# Designing an antibody against a DUF1653 protein

A surface that mixes oily side chains with charged and polar ones poses a chemical problem: a binder must shield the first kind from water without leaving the second short of partners. The site considered here is such a surface, assembled from helix, strands and loops on a DUF1653 domain-containing protein from an unclassified Synechococcus.

Target sequence: MTDNDPQFQSHPEQGCIGWLVNTNRHQVVHYRPDPAPENAGWVLIRTYHYNPPRPPEPLNHRRVPYEDAIQTWTMMLKSGWRPCRAPAR

Starting antibody Fv: VH: QVQLVQSGAEVKKPGSSVKVSCKASGGDFNLDSTHWVRQAPGQGLEWIGRIIPLFGLTNYNQKFKGRATITADKSTSTAYMELSSLRSEDTAVYYCARLLVKKKKGLTYWGQGTLVTVSS VL: QIQLTQSPSSLSASVGDRVTITCSASSSVKSLYWYQQKPGKAPKAWIYYASNLHSGVPSRFSGSGSGTDYTLTISSLQPEDFATYYCQQSRNGLYTFGGGTKVEIK

Computed backbone of the complex, before any changes:
Amino acid sequence: MTDNDPQFQSHPEQGCIGWLVNTNRHQVVHYRPDPAPENAGWVLIRTYHYNPPRPPEPLNHRRVPYEDAIQTWTMMLKSGWRPCRAPAR
Amino acid sequence: QVQLVQSGAEVKKPGSSVKVSCKASGGDFNLDSTHWVRQAPGQGLEWIGRIIPLFGLTNYNQKFKGRATITADKSTSTAYMELSSLRSEDTAVYYCARLLVKKKKGLTYWGQGTLVTVSS
Amino acid sequence: QIQLTQSPSSLSASVGDRVTITCSASSSVKSLYWYQQKPGKAPKAWIYYASNLHSGVPSRFSGSGSGTDYTLTISSLQPEDFATYYCQQSRNGLYTFGGGTKVEIK
């Protein structure tokens, strides 16, 4: 995915990209605000198979309240995941 | 300890825009929620919106739909609130405030306020 | 969107009086917060989760309530309690303040 991914086109001034990578697991994960208006305050978490130079391939997704998303992000950093830029498409 | 320092007072003409900054120190800028609240002279507090920088998550008071934009710059630990199409009733003190994600005790830290005056 | 109605909008009381301020929500809320604001100053967090005092808040302050009806009580009003008090709720990432109650010393 490129930096202009429509689902990740948060303004750079918002302070984060919301991507984590684990190369040993061949996965990237994207955290973004849930686009549905009725789910304000929820985060959409998408998991992709990551095998560059091929585009990331969707594996699953889930929606969680933002508090749970923060906890998940923190736990993933402790489990070998690292922040990254949006992967190339 | 969290400290929030806001940009200085501004005088604006109707129809223009204003962008107020809020530089933070302490806390976790990306995980904590940064809020914008305004207070017109002699009036009460009015919530404008908030941002959680890590996810780019924003929520806005419906009253400001289409006019308010809240952003954050992680590299400078600075949040911004831009209000467009200004009218005289937008004259107010604009505060930023921080909700610490780990404490969840409400809006515990407040900036000093930024007076925005909208006049012809 | 939840509306918060504070009552009264203002009051005058003497030092030593018991003062009660109410905050009514248009529908049930999970958490209610109180803020104290003095003229020319930013608000201060005062009470969280309806009844818990923030650090430094005198014990003469108390909060109570659940669902839609909440109160802030000052058991023996002191001169430094002259301020405006706001209630505030949050739900689904949206925040609402009450209209405020101005407390004046007679």

Nothing here is measured: all structures and effects on binding are a model's predictions. HC and LC mark the binder's heavy and light chains, each numbered sequentially rather than by an antibody scheme. Every candidate is made from the running best, initially the starting design, which the model cannot place reliably on the target.

1. Q: Can the HC Pro53Asn variant out-bind the running best in the model?
A: No, it is predicted to fall short. This edit replaces a rigid ring in CDR-H2 with a polar amide. Proline may help shape the loop, but neither design docks clearly enough for contacts to explain the result.

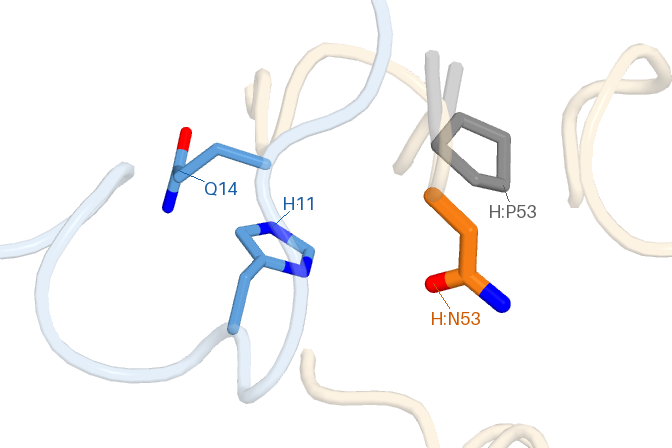
HC Pro53Asn near target His11 and Gln14, with the old side chain gray, the new one orange and target residues blue. Only one of the repeated predictions is pictured each time, with dashes for its possible hydrogen bonds; the text follows the consensus of the predictions, so the two can differ.

2. Q: Plainly, does HC Ile52Glu help or harm predicted binding?
A: It harms. A hydrophobic CDR-H2 side chain becomes a carboxylate, which is costly to bury. With no dependable pose on either side of the edit, that explanation remains a guess.

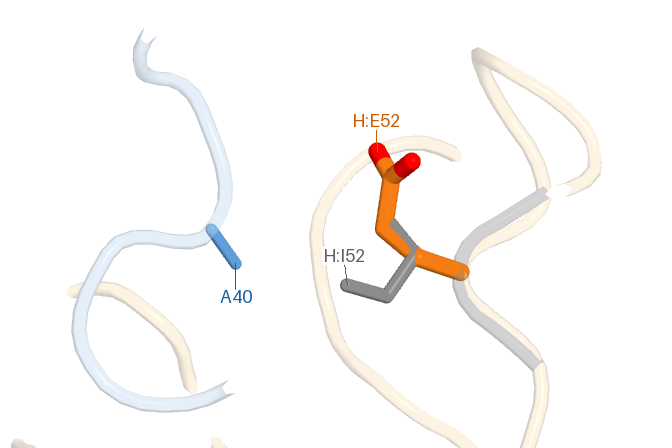
HC Ile52Glu near target Ala40, with the old binder laid onto the new pose.

3. Q: If you try HC Gly56Ala, what outcome do you anticipate?
A: Essentially no change in predicted binding, so glycine stays. The edit adds a methyl group to CDR-H2, and the binder's placement remains uncertain.

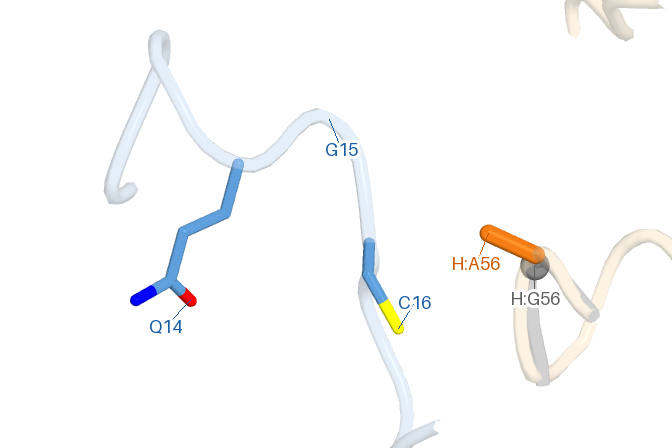
HC Gly56Ala near target Gln14, Gly15 and Cys16.

4. Q: Would HC Leu31Lys/Leu57Met/Val101Phe be a stronger or a weaker candidate?
A: Stronger, it seems from the prediction, and all three edits carry forward. A credible pose now emerges. In CDR-H1, HC Lys31 lies against target Ile70 and hydrogen-bonds to Thr74. In CDR-H2, flexible HC Met57 fits against target Pro33, Gly41 and Tyr66. In CDR-H3, the HC Phe101 ring meets Glu67 and Ile70 on the target helix. Each offers nonpolar surface, and lysine adds a polar tip, but none can be credited separately.

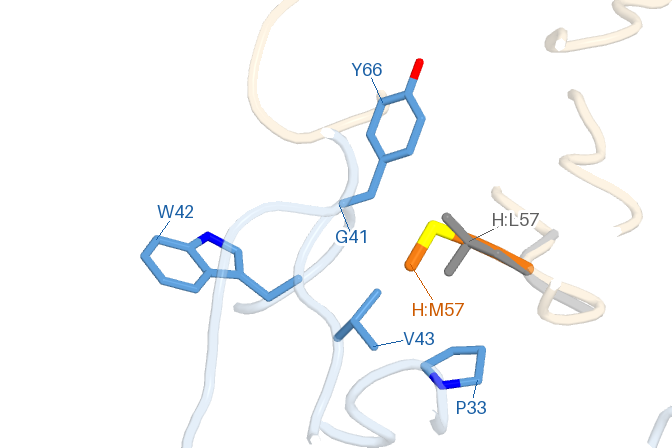
HC Leu57Met with target Pro33, Gly41, Trp42, Val43 and Tyr66.

5. Q: Is HC Arg50Ser/HC Ile52Trp/LC Asn92Lys a stronger or weaker binder than the running best?
A: Much weaker, the model predicts. Beforehand, HC Ile52 rests on target Tyr66, HC Arg50 in CDR-H2 grazes target Gly41 and Tyr66, and LC Asn92 in CDR-L3 skims target Ala40 and Gly41. Afterward, no reliable pose remains. Tryptophan may be too bulky, though either other edit could be responsible.

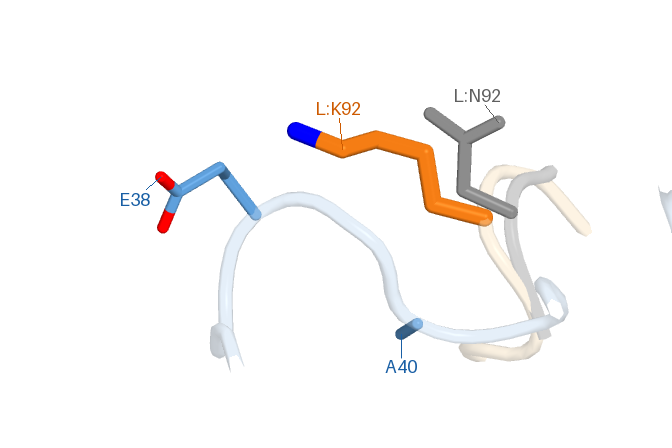
LC Asn92Lys near target Glu38 and Ala40, overlaid on the earlier pose.

6. Q: What would you expect from HC Lys31Arg/Arg50Lys/Met57Val?
A: Expect far weaker binding, most likely. The pose dissolves, taking with it the HC Lys31 hydrogen bond to target Thr74 and the packing around HC Met57. Both basic swaps preserve charge but alter geometry, and valine lacks methionine's reach. Their separate effects are unknown.

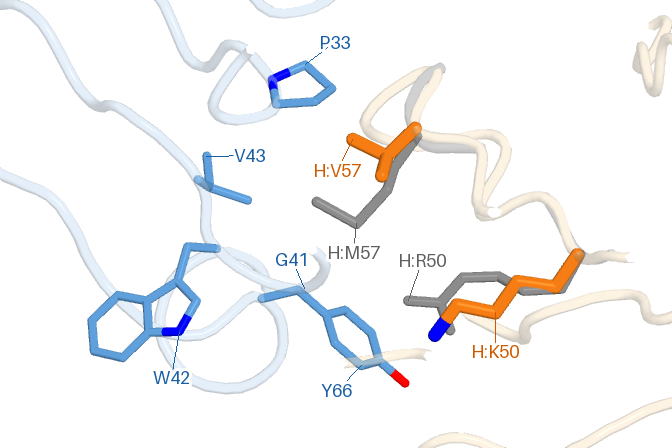
HC Arg50Lys/Met57Val with target Pro33, Gly41, Trp42, Val43 and Tyr66, overlaid on the earlier pose.

7. Q: Can the HC Leu99Tyr variant out-bind the running best?
A: Yes, by prediction it can, and the edit is kept. Leucine at this CDR-H3 position only brushes target Tyr66, whereas tyrosine hydrogen-bonds to target Glu67. HC Lys104, in the same loop, also settles against that glutamate. Tyrosine's length and hydroxyl plausibly give the carboxylate a partner that leucine cannot supply.

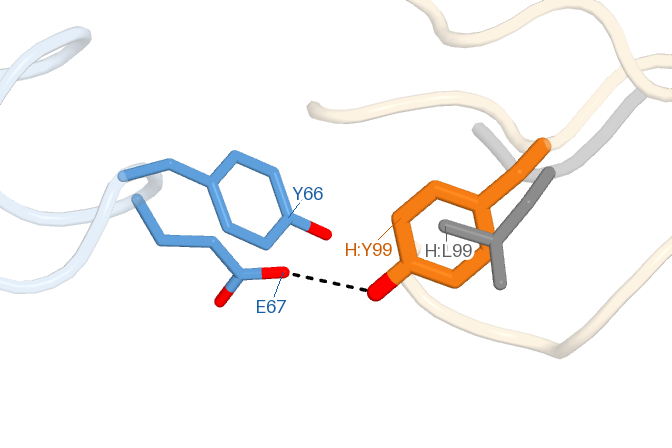
HC Leu99Tyr with target Tyr66 and Glu67.

8. Q: In plain terms, does HC Phe55Leu help or harm binding?
A: It harms predicted binding severely. From CDR-H2, HC Phe55 contacts target Tyr31, Val43, Ala69, Ile70 and Trp73, a hydrophobic patch spanning strands and helix. With leucine, the model no longer settles on a pose. Hydrophobicity alone appears insufficient, and the broad, flat ring probably matters.

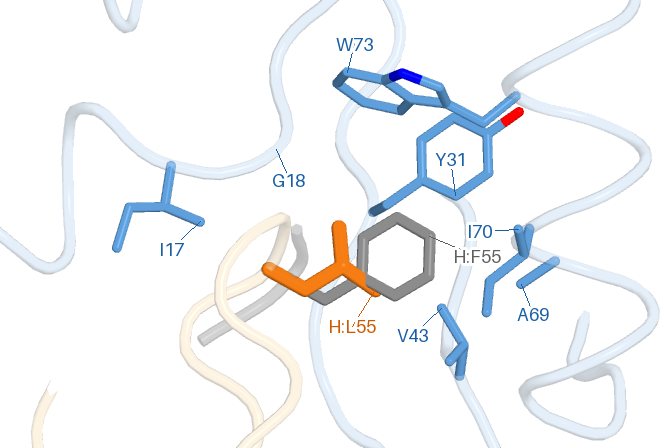
HC Phe55Leu with target Tyr31, Val43, Ala69, Ile70 and Trp73, overlaid on the earlier pose.

9. Q: If you try HC Arg50Ile, what do you anticipate for binding?
A: A predicted decline. Isoleucine presses against target Tyr66, which arginine only grazes. LC Lys30 gains a salt bridge to target Glu67 and LC Tyr95 a hydrogen bond to target Tyr66, while HC Lys104 leaves target Glu67. These mostly attractive changes do not readily explain the decline.

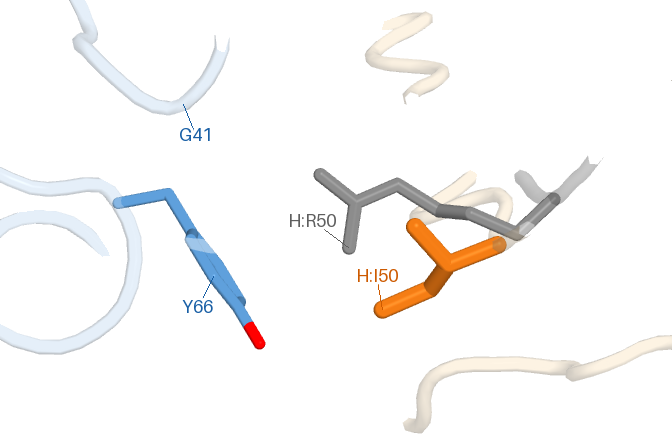
HC Arg50Ile with target Gly41 and Tyr66.

10. Q: Would HC Arg50Ile/Phe101Leu/Lys104Tyr make a stronger or a weaker candidate?
A: Far weaker, it seems from the model, which loses confidence in the pose. The edits remove the HC Phe101 ring from target Glu67 and Ile70, and the HC Lys104 charge from beside that glutamate. Since HC Arg50Ile alone costs less, one or both CDR-H3 edits probably add to the damage.

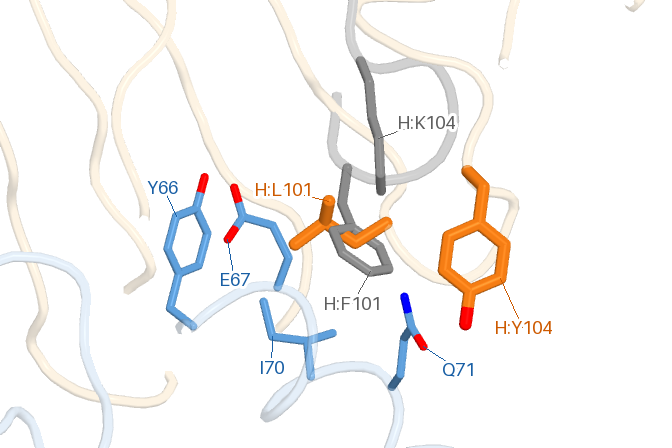
HC Phe101Leu/Lys104Tyr with target Tyr66, Glu67, Ile70 and Gln71.

11. Q: Is HC Phe55Val/HC Tyr99Arg/LC Asn92Tyr a stronger or weaker binder than the running best?
A: Much weaker, as computed, and without a trustworthy pose. The candidate gives up the ring in the hydrophobic patch and the tyrosine bonded to target Glu67, and adds bulk where LC Asn92 skims target Ala40, Gly41 and Trp42. Candidate 8 makes the loss of HC Phe55 a likely contributor, but this combination cannot isolate it.

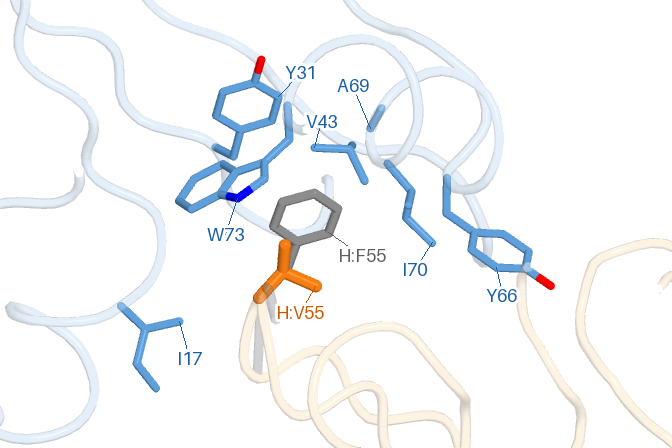
HC Phe55Val with target Tyr31, Val43, Ala69, Ile70 and Trp73, overlaid on the earlier pose.

12. Q: What would you expect if HC Asn59Met is applied?
A: Expect much weaker binding, probably. Asparagine in CDR-H2 hardly reaches target Ala40 and Gly41, while methionine leans on Ala40. HC Met57 gains contact with target Val43, but HC Lys104 parts from target Glu67. These modest shifts leave the size of the drop unexplained.

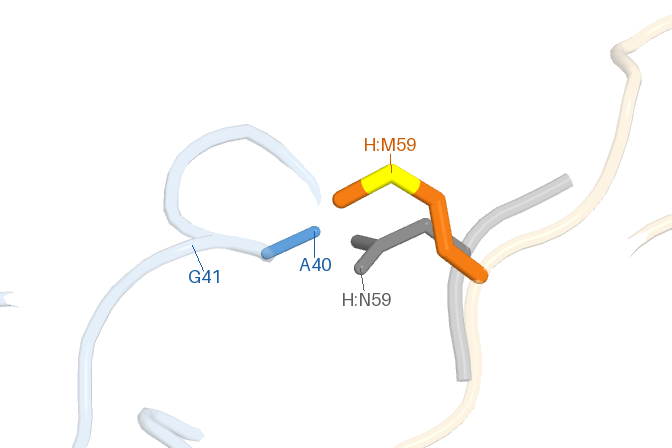
HC Asn59Met with target Ala40 and Gly41.

13. Q: Can HC Met57Leu/Lys104Asn/Lys105Arg out-bind the running best?
A: No, it is predicted to fall far short, and its placement becomes uncertain. Branched leucine may fit poorly where HC Met57 lies along target Pro33, Gly41, Trp42 and Tyr66. Asparagine lacks the reach and charge of HC Lys104 beside target Glu67. HC Lys105 has no consistent contact to lose, although its edit cannot be cleared of blame.

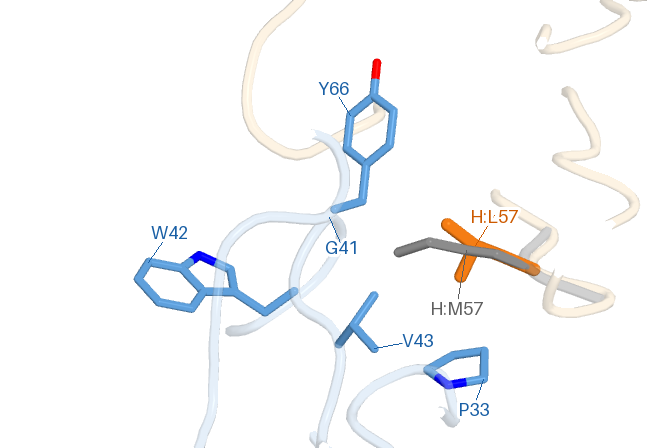
HC Met57Leu with target Pro33, Gly41, Trp42, Val43 and Tyr66, overlaid on the earlier pose.

14. Q: Put plainly, does HC Ile52Phe help or harm?
A: It harms modelled binding greatly. Both side chains contact target Tyr66, and new packing appears between HC Lys31 and target Thr74, HC Arg50 and target Tyr66, and HC Phe101 and target Gln71. However, HC Phe55 loses target Val43 and HC Lys104 loses target Glu67. The larger ring may nudge the binder away from more valuable contacts.

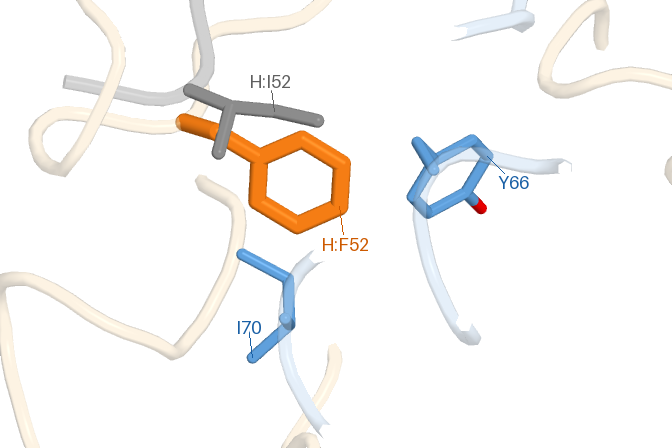
HC Ile52Phe with target Tyr66 and Ile70.

15. Q: If you try HC Gly56Ala on the present running best, what do you anticipate?
A: A predicted improvement, and the edit is kept. Glycine scarcely reaches target Ile17 and Pro33, whereas alanine's methyl group sits against Ile17. The same edit is neutral in candidate 3, which suggests that the methyl pays off only once CDR-H2 has a defined seat.

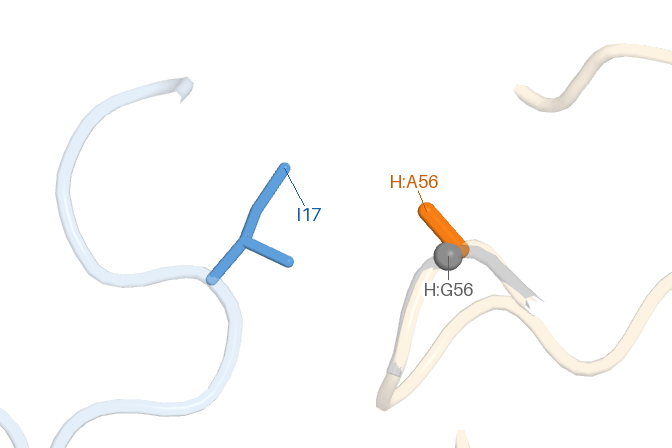
HC Gly56Ala with target Ile17.

The best design overall is candidate 15, carrying HC Leu31Lys/Gly56Ala/Leu57Met/Leu99Tyr/Val101Phe. It is predicted to bind far better than the starting design, with moderate confidence in its interface.

Final sequence: VH: QVQLVQSGAEVKKPGSSVKVSCKASGGDFNKDSTHWVRQAPGQGLEWIGRIIPLFAMTNYNQKFKGRATITADKSTSTAYMELSSLRSEDTAVYYCARYLFKKKKGLTYWGQGTLVTVSS VL: QIQLTQSPSSLSASVGDRVTITCSASSSVKSLYWYQQKPGKAPKAWIYYASNLHSGVPSRFSGSGSGTDYTLTISSLQPEDFATYYCQQSRNGLYTFGGGTKVEIK

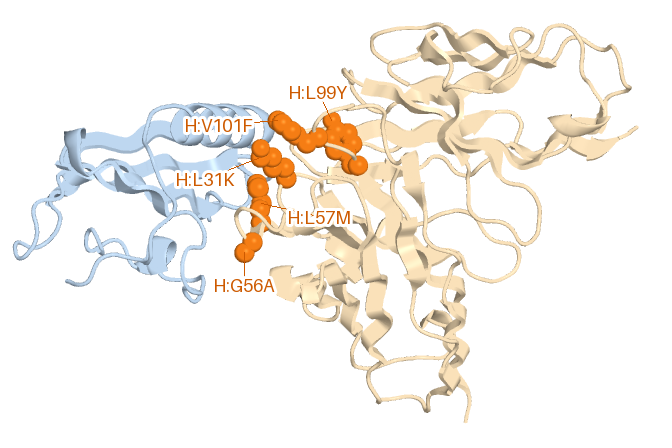
The whole final complex, with the target pale blue, the binder pale orange and side chains that differ from the start as orange spheres.

The predictions favor a hydrophobic CDR-H2. It places an aromatic ring at HC Phe55 between the target's strands and helix, compact HC Ile52 on target Tyr66, and HC Leu54 on target Ile70 and Trp73. Small HC Ala56 meets target Ile17, and long, flexible HC Met57 spans target Pro33, Gly41 to Val43, and Tyr66.

Around that core, they favor hydrogen-bonding HC Tyr99, aromatic HC Phe101 and basic HC Lys104 at target Glu67, with HC Lys31 reaching target Thr74. LC Asn92 adds a backbone-to-backbone hydrogen bond with target Gly41.

They disfavor shrinking HC Phe55, putting a ring or an acid at HC Ile52, swapping HC Pro53 for asparagine, and the hydrophobic replacements tried at HC Arg50 and HC Asn59, even though those replacements add contacts.